# Fitting a minibinder to a bacterial phosphatase domain

The target is a phosphotyrosine protein phosphatase I domain-containing protein from Bacillota: MRVLFVCTGNTCRSPMAEGLLKEKIRLIGKNKEAIKVSSAGLITVDGLEASEYSIEALNDRGIDIREHRSRRLTVNMIEEADLILTMTRAHKIAVTMKSEKAIGKTYTLKEYVDDTELEMDIADPFGMDMDAYLYCAEEISKALDLVISKITGELI

The starting design is a 66-residue minibinder: NEEGLTPRQRRRREFIQRSKERDAEVLERLYEEAEEEQGPSERRERMFRRAKELIIEEFLHALRRV

Here is the predicted structure of the unmutated complex.
Amino acid sequence: MRVLFVCTGNTCRSPMAEGLLKEKIRLIGKNKEAIKVSSAGLITVDGLEASEYSIEALNDRGIDIREHRSRRLTVNMIEEADLILTMTRAHKIAVTMKSEKAIGKTYTLKEYVDDTELEMDIADPFGMDMDAYLYCAEEISKALDLVISKITGELI
Amino acid sequence: NEEGLTPRQRRRREFIQRSKERDAEVLERLYEEAEEEQGPSERRERMFRRAKELIIEEFLHALRRV
């Protein structure tokens, strides 16, 4: 199963989501070879490092994403993914504008986990302080616990 | 605060607002790039308009809750 996270730049939110989900899969010890995790950005260039604050936020959780390099989202990435998880509803629509093959397998992260709260977006911490990145990482982490339960049938 | 918001709630509202404005700018850029590369598309225009509506709806909803 291939899971693809998408945000705008692939330097702030989606690298944290990728790192967090990879670590959560590693910790449960099941299906980790069956679940492949990656990320990409809608408007970016290839090869950018993750934001210092994103690296720091995950480092506080014992997760190292310094090797992350940004990727611009391609139609091939969309086609190969089994599940596409975006940070916002705007990202979700942007992915489907890029390829109709994303329809039916693209969700916002919070939508996918059936979060009934009215706020469906994970806000962009870009240009904000470290507290905004920490809040963002926590929001993503909580949603990813539910993602793992849904895709593996395991409670965390 | 306009509706009894604490400093933390006001900061959260500003954070959400900035994020929604950035999303609108991203959509505009992606739409323009697609129009330049592929020419006009009724499907793309419909999806773009719907995305802008959703951003506005989420923003107005966030203002009422914060």
């Amino acid at each position: 199963m291939r899971v693809l996270f998408v945000c705008t730049g692939n330097t702030c939110r989606s690298p944290m989501a990728e790192g967090l989900l990879k670590e959560k899969i590693r910790l449960i010890g099941k299906n980790k070879e069956a679940i492949k995790v990656s990320s990409a950005g809608l408007i970016t260039v290839d090869g950018l490092e993750a934001s210092e604050y994103s690296i720091e936020a995950l480092n506080d959780r014992g997760i190292d994403i310094r090797e992350h390099r940004s990727r611009r989202l391609t139609v091939n990435m969309i086609e190969e993914a089994d599940l596409i998880l975006t940070m916002t509803r705007a990202h979700k629509i942007a992915v489907t504008m890029k390829s109709e093959k994303a329809i039916g397998k693209t969700y916002t992260l919070k939508e996918y986990v059936d979060d009934t709260e009215l706020e469906m977006d994970i806000a962009d911490p870009f240009g904000m302080d470290m507290d905004a990145y920490l809040y963002c990482a926590e929001e993503i982490s909580k949603a990813l616990d539910l993602v793992i339960s849904k895709i593996t049938g395991e409670l965390i | 605060n306009e509706e009894g918001l604490t400093p933390r709630q006001r900061r959260r509202r500003e954070f959400i607002q900035r994020s929604k404005e950035r999303d609108a700018e991203v959509l505009e850029r992606l739409y323009e790039e697609a129009e330049e590369e592929q020419g006009p598309s009724e499907r793309r225009e419909r999806m773009f308009r719907r995305a802008k509506e959703l951003i506005i709806e989420e923003f107005l909803h966030a203002l009422r809750r914060v």

The site on the target includes a helix offering R89 and the nonpolar A90, I93, A94 and M97, an acidic loop running from E117 to D129, and a small hydrophobic patch at L42 and I43. Every structure and outcome here is a model's prediction, untested by experiment.

Each variant changes the binder and is compared with the baseline, the best design so far.

## 1. D23N

D23 sits in the binder's first helix, with no reliable contacts because the starting design cannot be docked with confidence. Does D23N leave predicted binding intact?

Yes, essentially untouched. The placement stays uncertain without the charge, so there are no contacts to interpret. D23 stays.

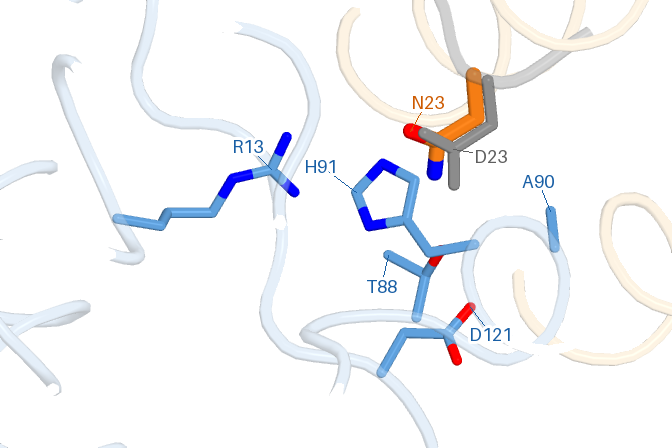
D23N, with the old side chain in gray, the new one in orange and target residues R13, T88, A90, H91 and D121 in blue. The close-ups each come from a single predicted structure, whose polar contacts are dashed; some don't hold up in repeat predictions, and the text doesn't count them.

## 2. A34V

A34 lies late in the first helix, and its partners are likewise unknown. Does A34V send predicted binding up, down or nowhere?

Up, and this becomes the baseline. The binder now takes a definite position, with V34 grazing the target's M97 and K98. The extra nonpolar bulk may help seat the helix, though such light contact explains little.

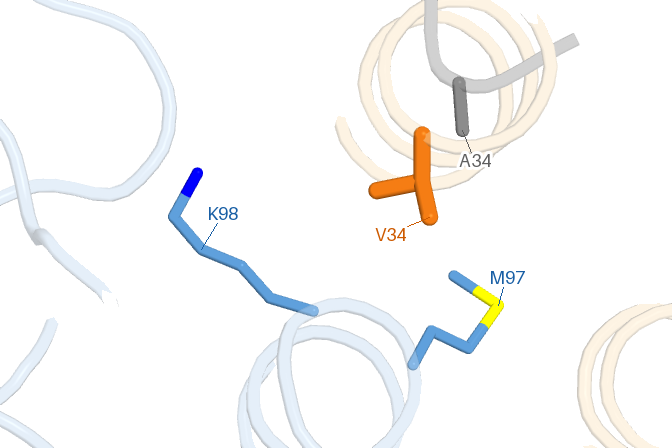
A34V beside the target's M97 and K98.

## 3. R29Q

R29, in the first helix, rests against the target's I43. Is R29Q predicted to make a better, worse or equivalent binder?

Equivalent, so the baseline stands. Glutamine also rests on I43, suggesting that this contact needs no positive charge.

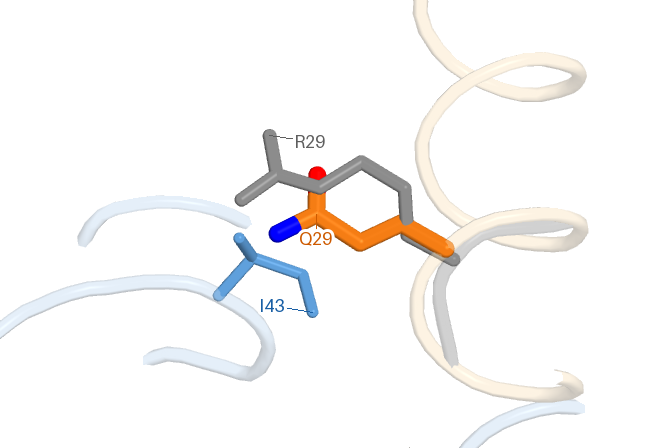
R29Q beside the target's I43.

## 4. F15Q

F15, in the first helix, lies against the target's A123, D124, P125, M128 and A132. Is F15Q enhancing, neutral or detrimental for modelled affinity?

Strongly enhancing, and it is kept. Q15 still touches A123 and M128, and it hydrogen-bonds to the backbone of A123 and D124. An amide probably suits this loop because it satisfies backbone groups that a phenyl ring can only cover.

Elsewhere, the binder's R12 and K20 gain salt bridges to the target's E139 and E119 respectively, and the binder's F48 meets the target's M97.

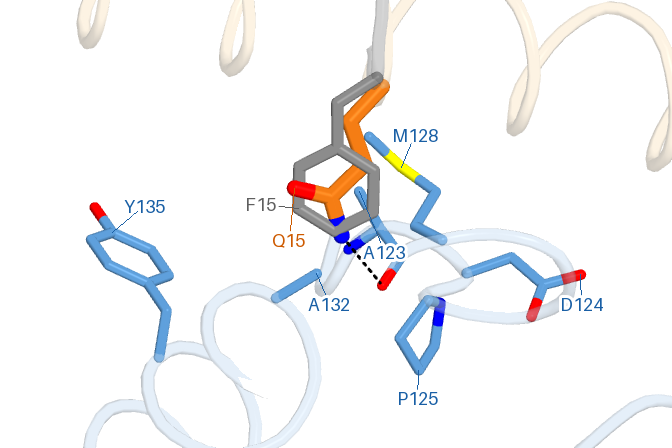
F15Q among the target's A123, D124, P125, M128, A132 and Y135.

## 5. R43N

R43, in the second helix, leans on the target's E100 and forms a salt bridge with it. Should R43N be considered a predicted downgrade?

No, essentially a lateral move, and R43 stays. Asparagine hydrogen-bonds to E100, which may compensate for the missing charge pair. A bridge from the binder's R65 to the target's E119 also disappears, at no evident cost.

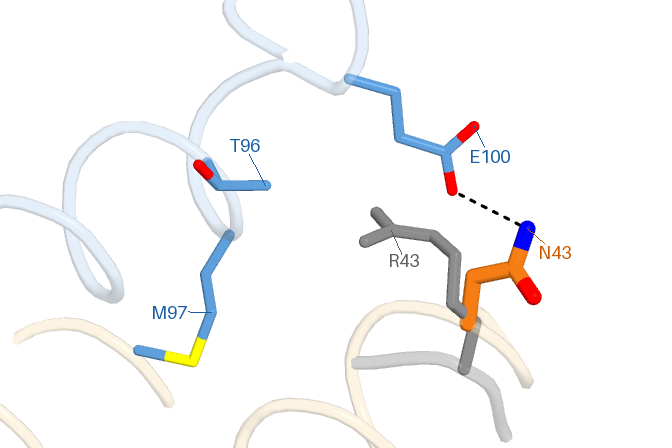
R43N near the target's T96, M97 and E100.

## 6. Q15L, S19K and E33W

In the first helix, Q15 hydrogen-bonds to the target's backbone at A123 and D124, S19 does so at D124, and E33 pairs with the target's R72. Do Q15L, S19K and E33W together leave predicted binding intact?

No, they impair it severely and are dropped. The binder no longer docks convincingly. Leucine's side chain cannot hydrogen-bond, lysine is much longer than serine, and tryptophan cannot form a salt bridge. Any of these could matter, and this variant cannot separate them.

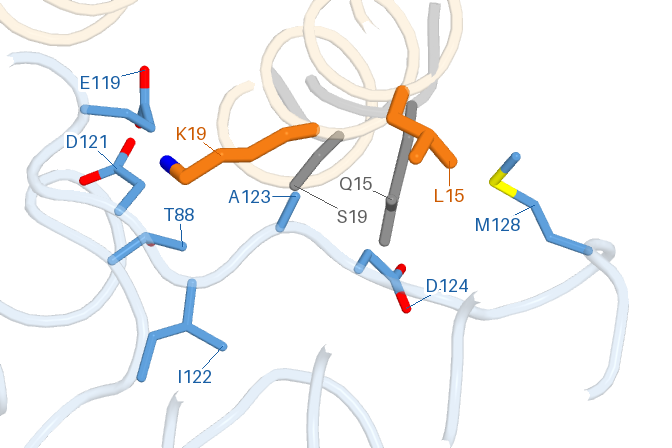
Q15L and S19K, laid onto the earlier design's pose, near the target's D121, A123, D124 and M128.

## 7. M47L

M47, in the second helix, sits against the target's T96 and M97. Up, down or flat: where does M47L take computed binding?

Flat, so M47 stays. Leucine reaches the same residues and seems an adequate hydrophobic substitute, although the binder's E58 loses its packing against the target's R89.

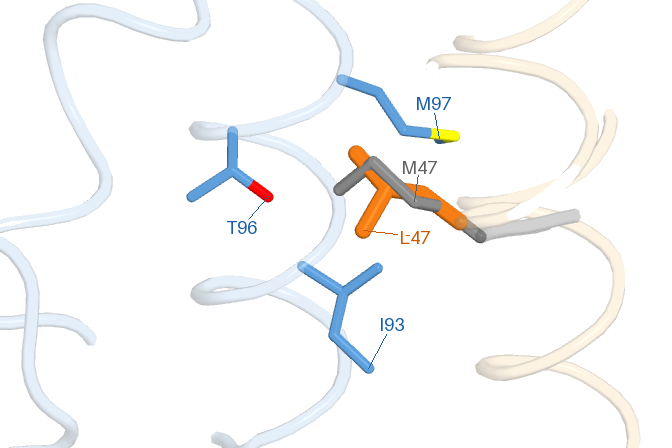
M47L beside the target's I93, T96 and M97.

## 8. R29Q, Q38R and E58D

In the first helix, R29 touches the target's I43 and Q38 hydrogen-bonds to its backbone at K98. In the second, E58 lies against the target's R89 in a salt bridge, close to the like-charged D121. Do R29Q, Q38R and E58D give a better, worse or equivalent binder in the model?

A better binder, and all three carry forward. Q29 and R38 preserve the old contacts. D58 keeps the bridge, remains near D121 and adds contact with the target's M120.

The binder's D23 and H61 gain hydrogen bonds to the target's H91 and E117 backbone respectively, while its V34, F48 and R65 lose contacts. R29Q was neutral alone, which hints that the other changes contribute, but neither is isolated.

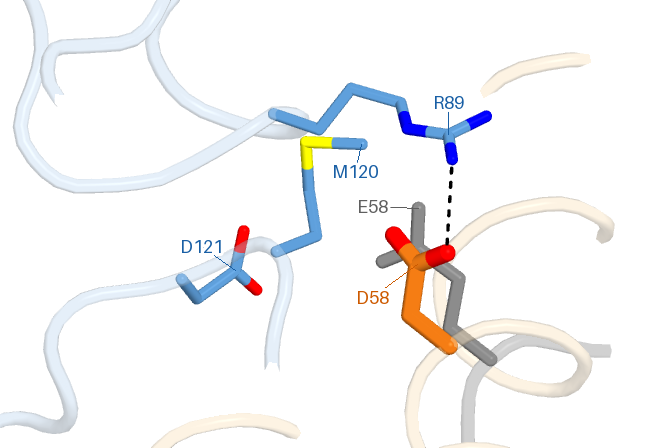
E58D with the target's R89, M120 and D121.

## 9. R11F, L27I and H61L

In the first helix, R11 forms a salt bridge with the target's D129, and L27 covers its A90 and A94. H61, in the second, bonds to the target's E117 backbone. How do R11F, L27I and H61L rate for predicted affinity: enhancing, neutral or detrimental?

Detrimental, and none is kept. F11 lies on the target's M128, D129 and A132, and I27 adds I93 and M97, but L61 finds no steady partner. The binder's Q15 and D23 lose their hydrogen bonds to the target's D124 and H91. The added nonpolar contact apparently fails to repay the polar losses, though no single change can be blamed.

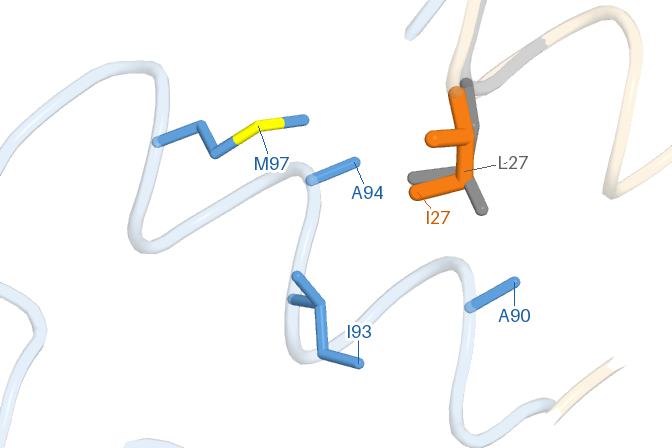
L27I facing the target's A90, I93, A94 and M97.

## 10. A51G

A51, in the second helix, presses against the target's I93. Is A51G a step down from the baseline in predicted binding?

No, an upgrade, and it is kept. Glycine only brushes I93, but the binder's L27 and L54 now settle against it. The binder's R22 gains a hydrogen bond to the target's F126 backbone, while D23 loses its bond to the target's H91. Glycine usually costs helix stability, but removing the methyl group here may let the neighboring leucines move closer.

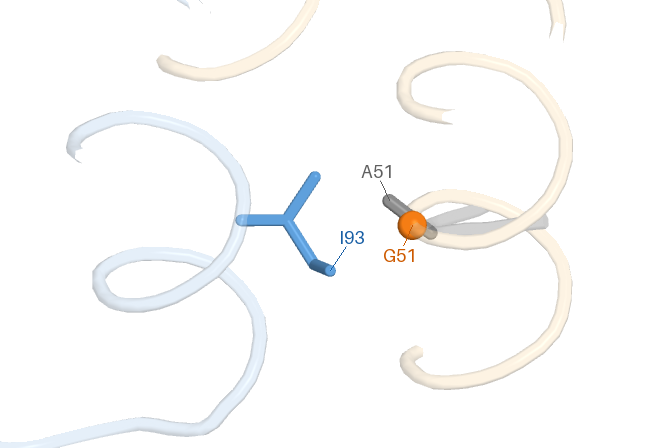
A51G beside the target's I93.

## 11. I55M

I55, in the second helix, rests on the target's A90. Does modelled binding survive I55M intact?

No, it weakens, so I55 stays. Methionine still touches A90, and the binder's F48 regains the target's M97, but D58 loses contact with the target's M120. A branched, less flexible side chain may hold this region better, though the contacts leave the cause unclear.

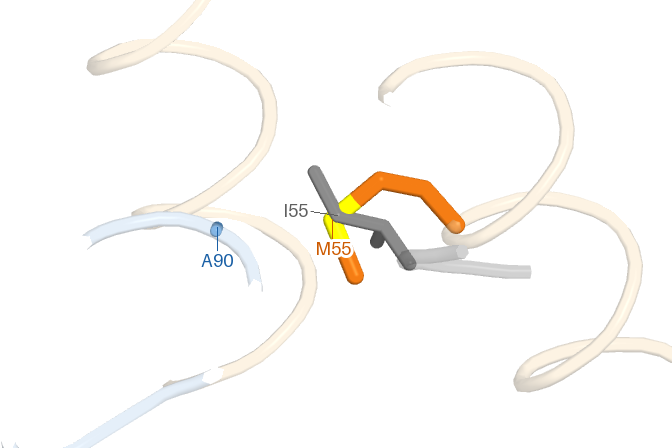
I55M beside the target's A90.

## 12. D23N, R44T and I55A

The binder's D23 hydrogen-bonds to the target's T88, touches A90 and sits near the like-charged D121. In the second helix, R44 lies on the target's M97 and I55 on its A90. With D23N, R44T and I55A, is predicted binding up, down or flat?

Far down, and the baseline stands. No trustworthy placement remains, so the new contacts are unknown. Shortening two side chains may strip away packing, and D23's charge may matter too. The earlier neutral result for D23N does not clear it, since that baseline was already hard to dock.

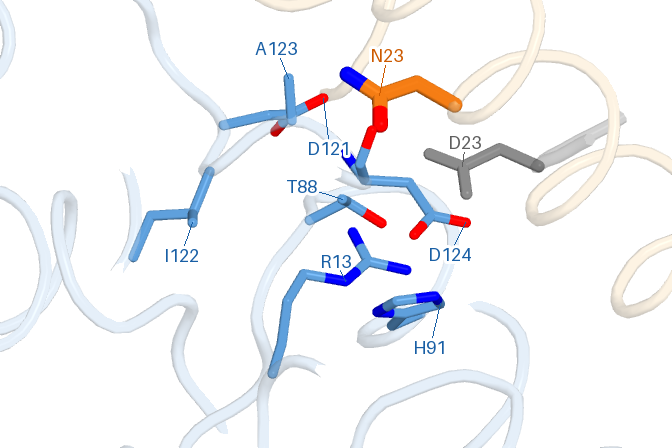
D23N, laid onto the earlier design's pose, near the target's R13, T88, H91 and D121.

## 13. R11M, R18W and R38E

Along the first helix, R11 skims the target's M128 and D129, R18 skims its G127 and M128, and R38 bonds to its K98 backbone. Are R11M, R18W and R38E expected to give a better, worse or equivalent binder?

A worse binder, and they are discarded. M11 settles against M128 and D129, but W18 only grazes the target's F126 and E38 hardly reaches K98. The binder also loses R12's salt bridge to the target's E119 and R22's bond to F126. Removing three arginines plausibly hurts against an acidic site, although their individual shares are unknown.

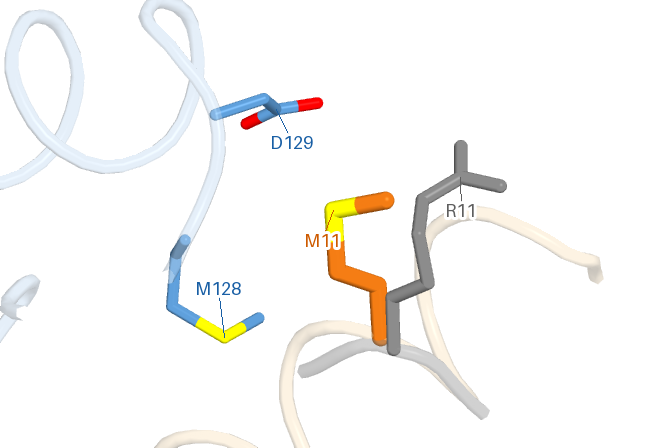
R11M beside the target's M128 and D129.

## 14. R65M

R65, near the end of the second helix, lies against the target's L118. Is R65M enhancing, neutral or detrimental for computed affinity?

Neutral, and R65 stays. Methionine keeps the contact, which probably depends on the side chain's nonpolar length. The binder's R18 gains contact with the target's G127, while R22 loses its bond to the target's F126.

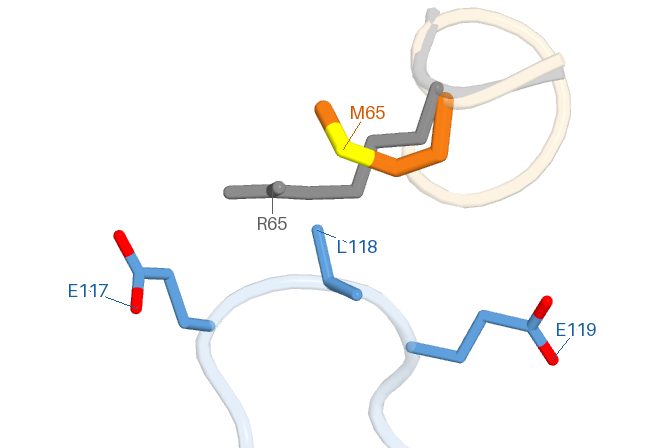
R65M near the target's E117, L118 and E119.

## 15. Q29N

The binder's Q29 rests on the target's I43. Should Q29N count as a predicted downgrade?

No, a sideways move, and Q29 stays. The shorter asparagine scarcely reaches I43, while the binder's E33 gains a salt bridge to the target's K98. With arginine, glutamine and asparagine faring alike, this position seems tolerant.

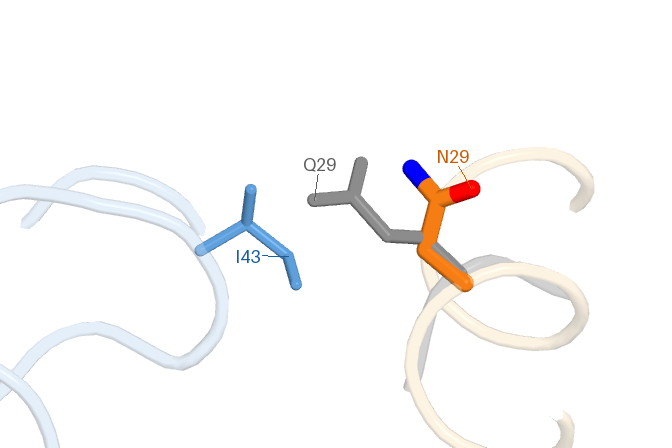
Q29N beside the target's I43.

## 16. D23S

The binder's D23 sits against the target's T88 and A90, hydrogen-bonding to T88 despite the nearby D121. Does D23S leave predicted binding intact?

No, it impairs it, and D23 stays. Serine loses the hydrogen bond and makes only glancing contact with T88 and A90. Elsewhere, the binder's K20 replaces R12 as partner to the target's E119, and the binder's L30 gains packing while V26 and L54 lose some. Aspartate's reach and bonding probably outweigh any repulsion from D121.

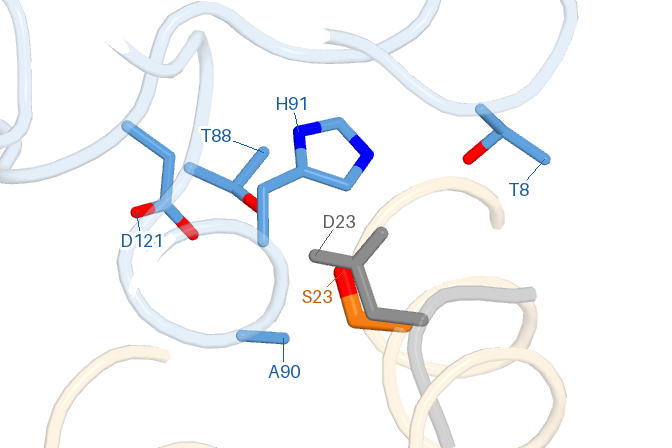
D23S among the target's T8, T88, A90, H91 and D121.

## What this target wants

The best design overall is: NEEGLTPRQRRRREQIQRSKERDAEVLEQLYEEVEEERGPSERRERMFRRGKELIIEDFLHALRRV

It carries F15Q, R29Q, A34V, Q38R, A51G and E58D. Its predicted binding is far better than the starting design's, and its interface is modelled with confidence.

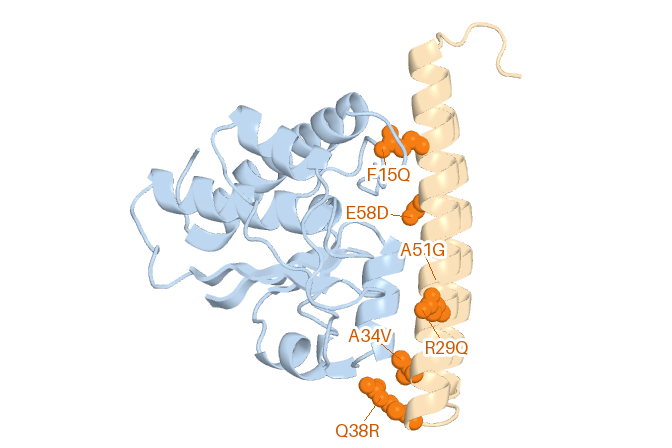
The whole final complex, with the target in pale blue, the binder in pale orange and side chains that differ from the start as orange spheres.

Along the target's acidic loop, the predictions favor polar side chains that bond to the backbone. The binder's Q15 is the clearest case, joined by S19 at the target's D124. Basic residues surround them, with the binder's R12, K20 and R22 pairing with the target's E119, D121 and D124.

Against the target helix from A90 to M97, they favor close nonpolar packing from the binder's L27, L30, M47, L54 and I55, with glycine preferred over alanine at 51 and valine over alanine at 34. The binder's V26 covers the target's L42 and I43. Acidic residues complete the fit: the binder's D23 bonds to the target's T88, E33 to its R72 and D58 to its R89.

Binder positions 29, 43, 47 and 65 tolerate the substitutions tried. The predictions argue against phenylalanine at 15, serine at 23 and methionine at 55, and against combined changes that trade hydrogen bonds and salt bridges for hydrophobic bulk.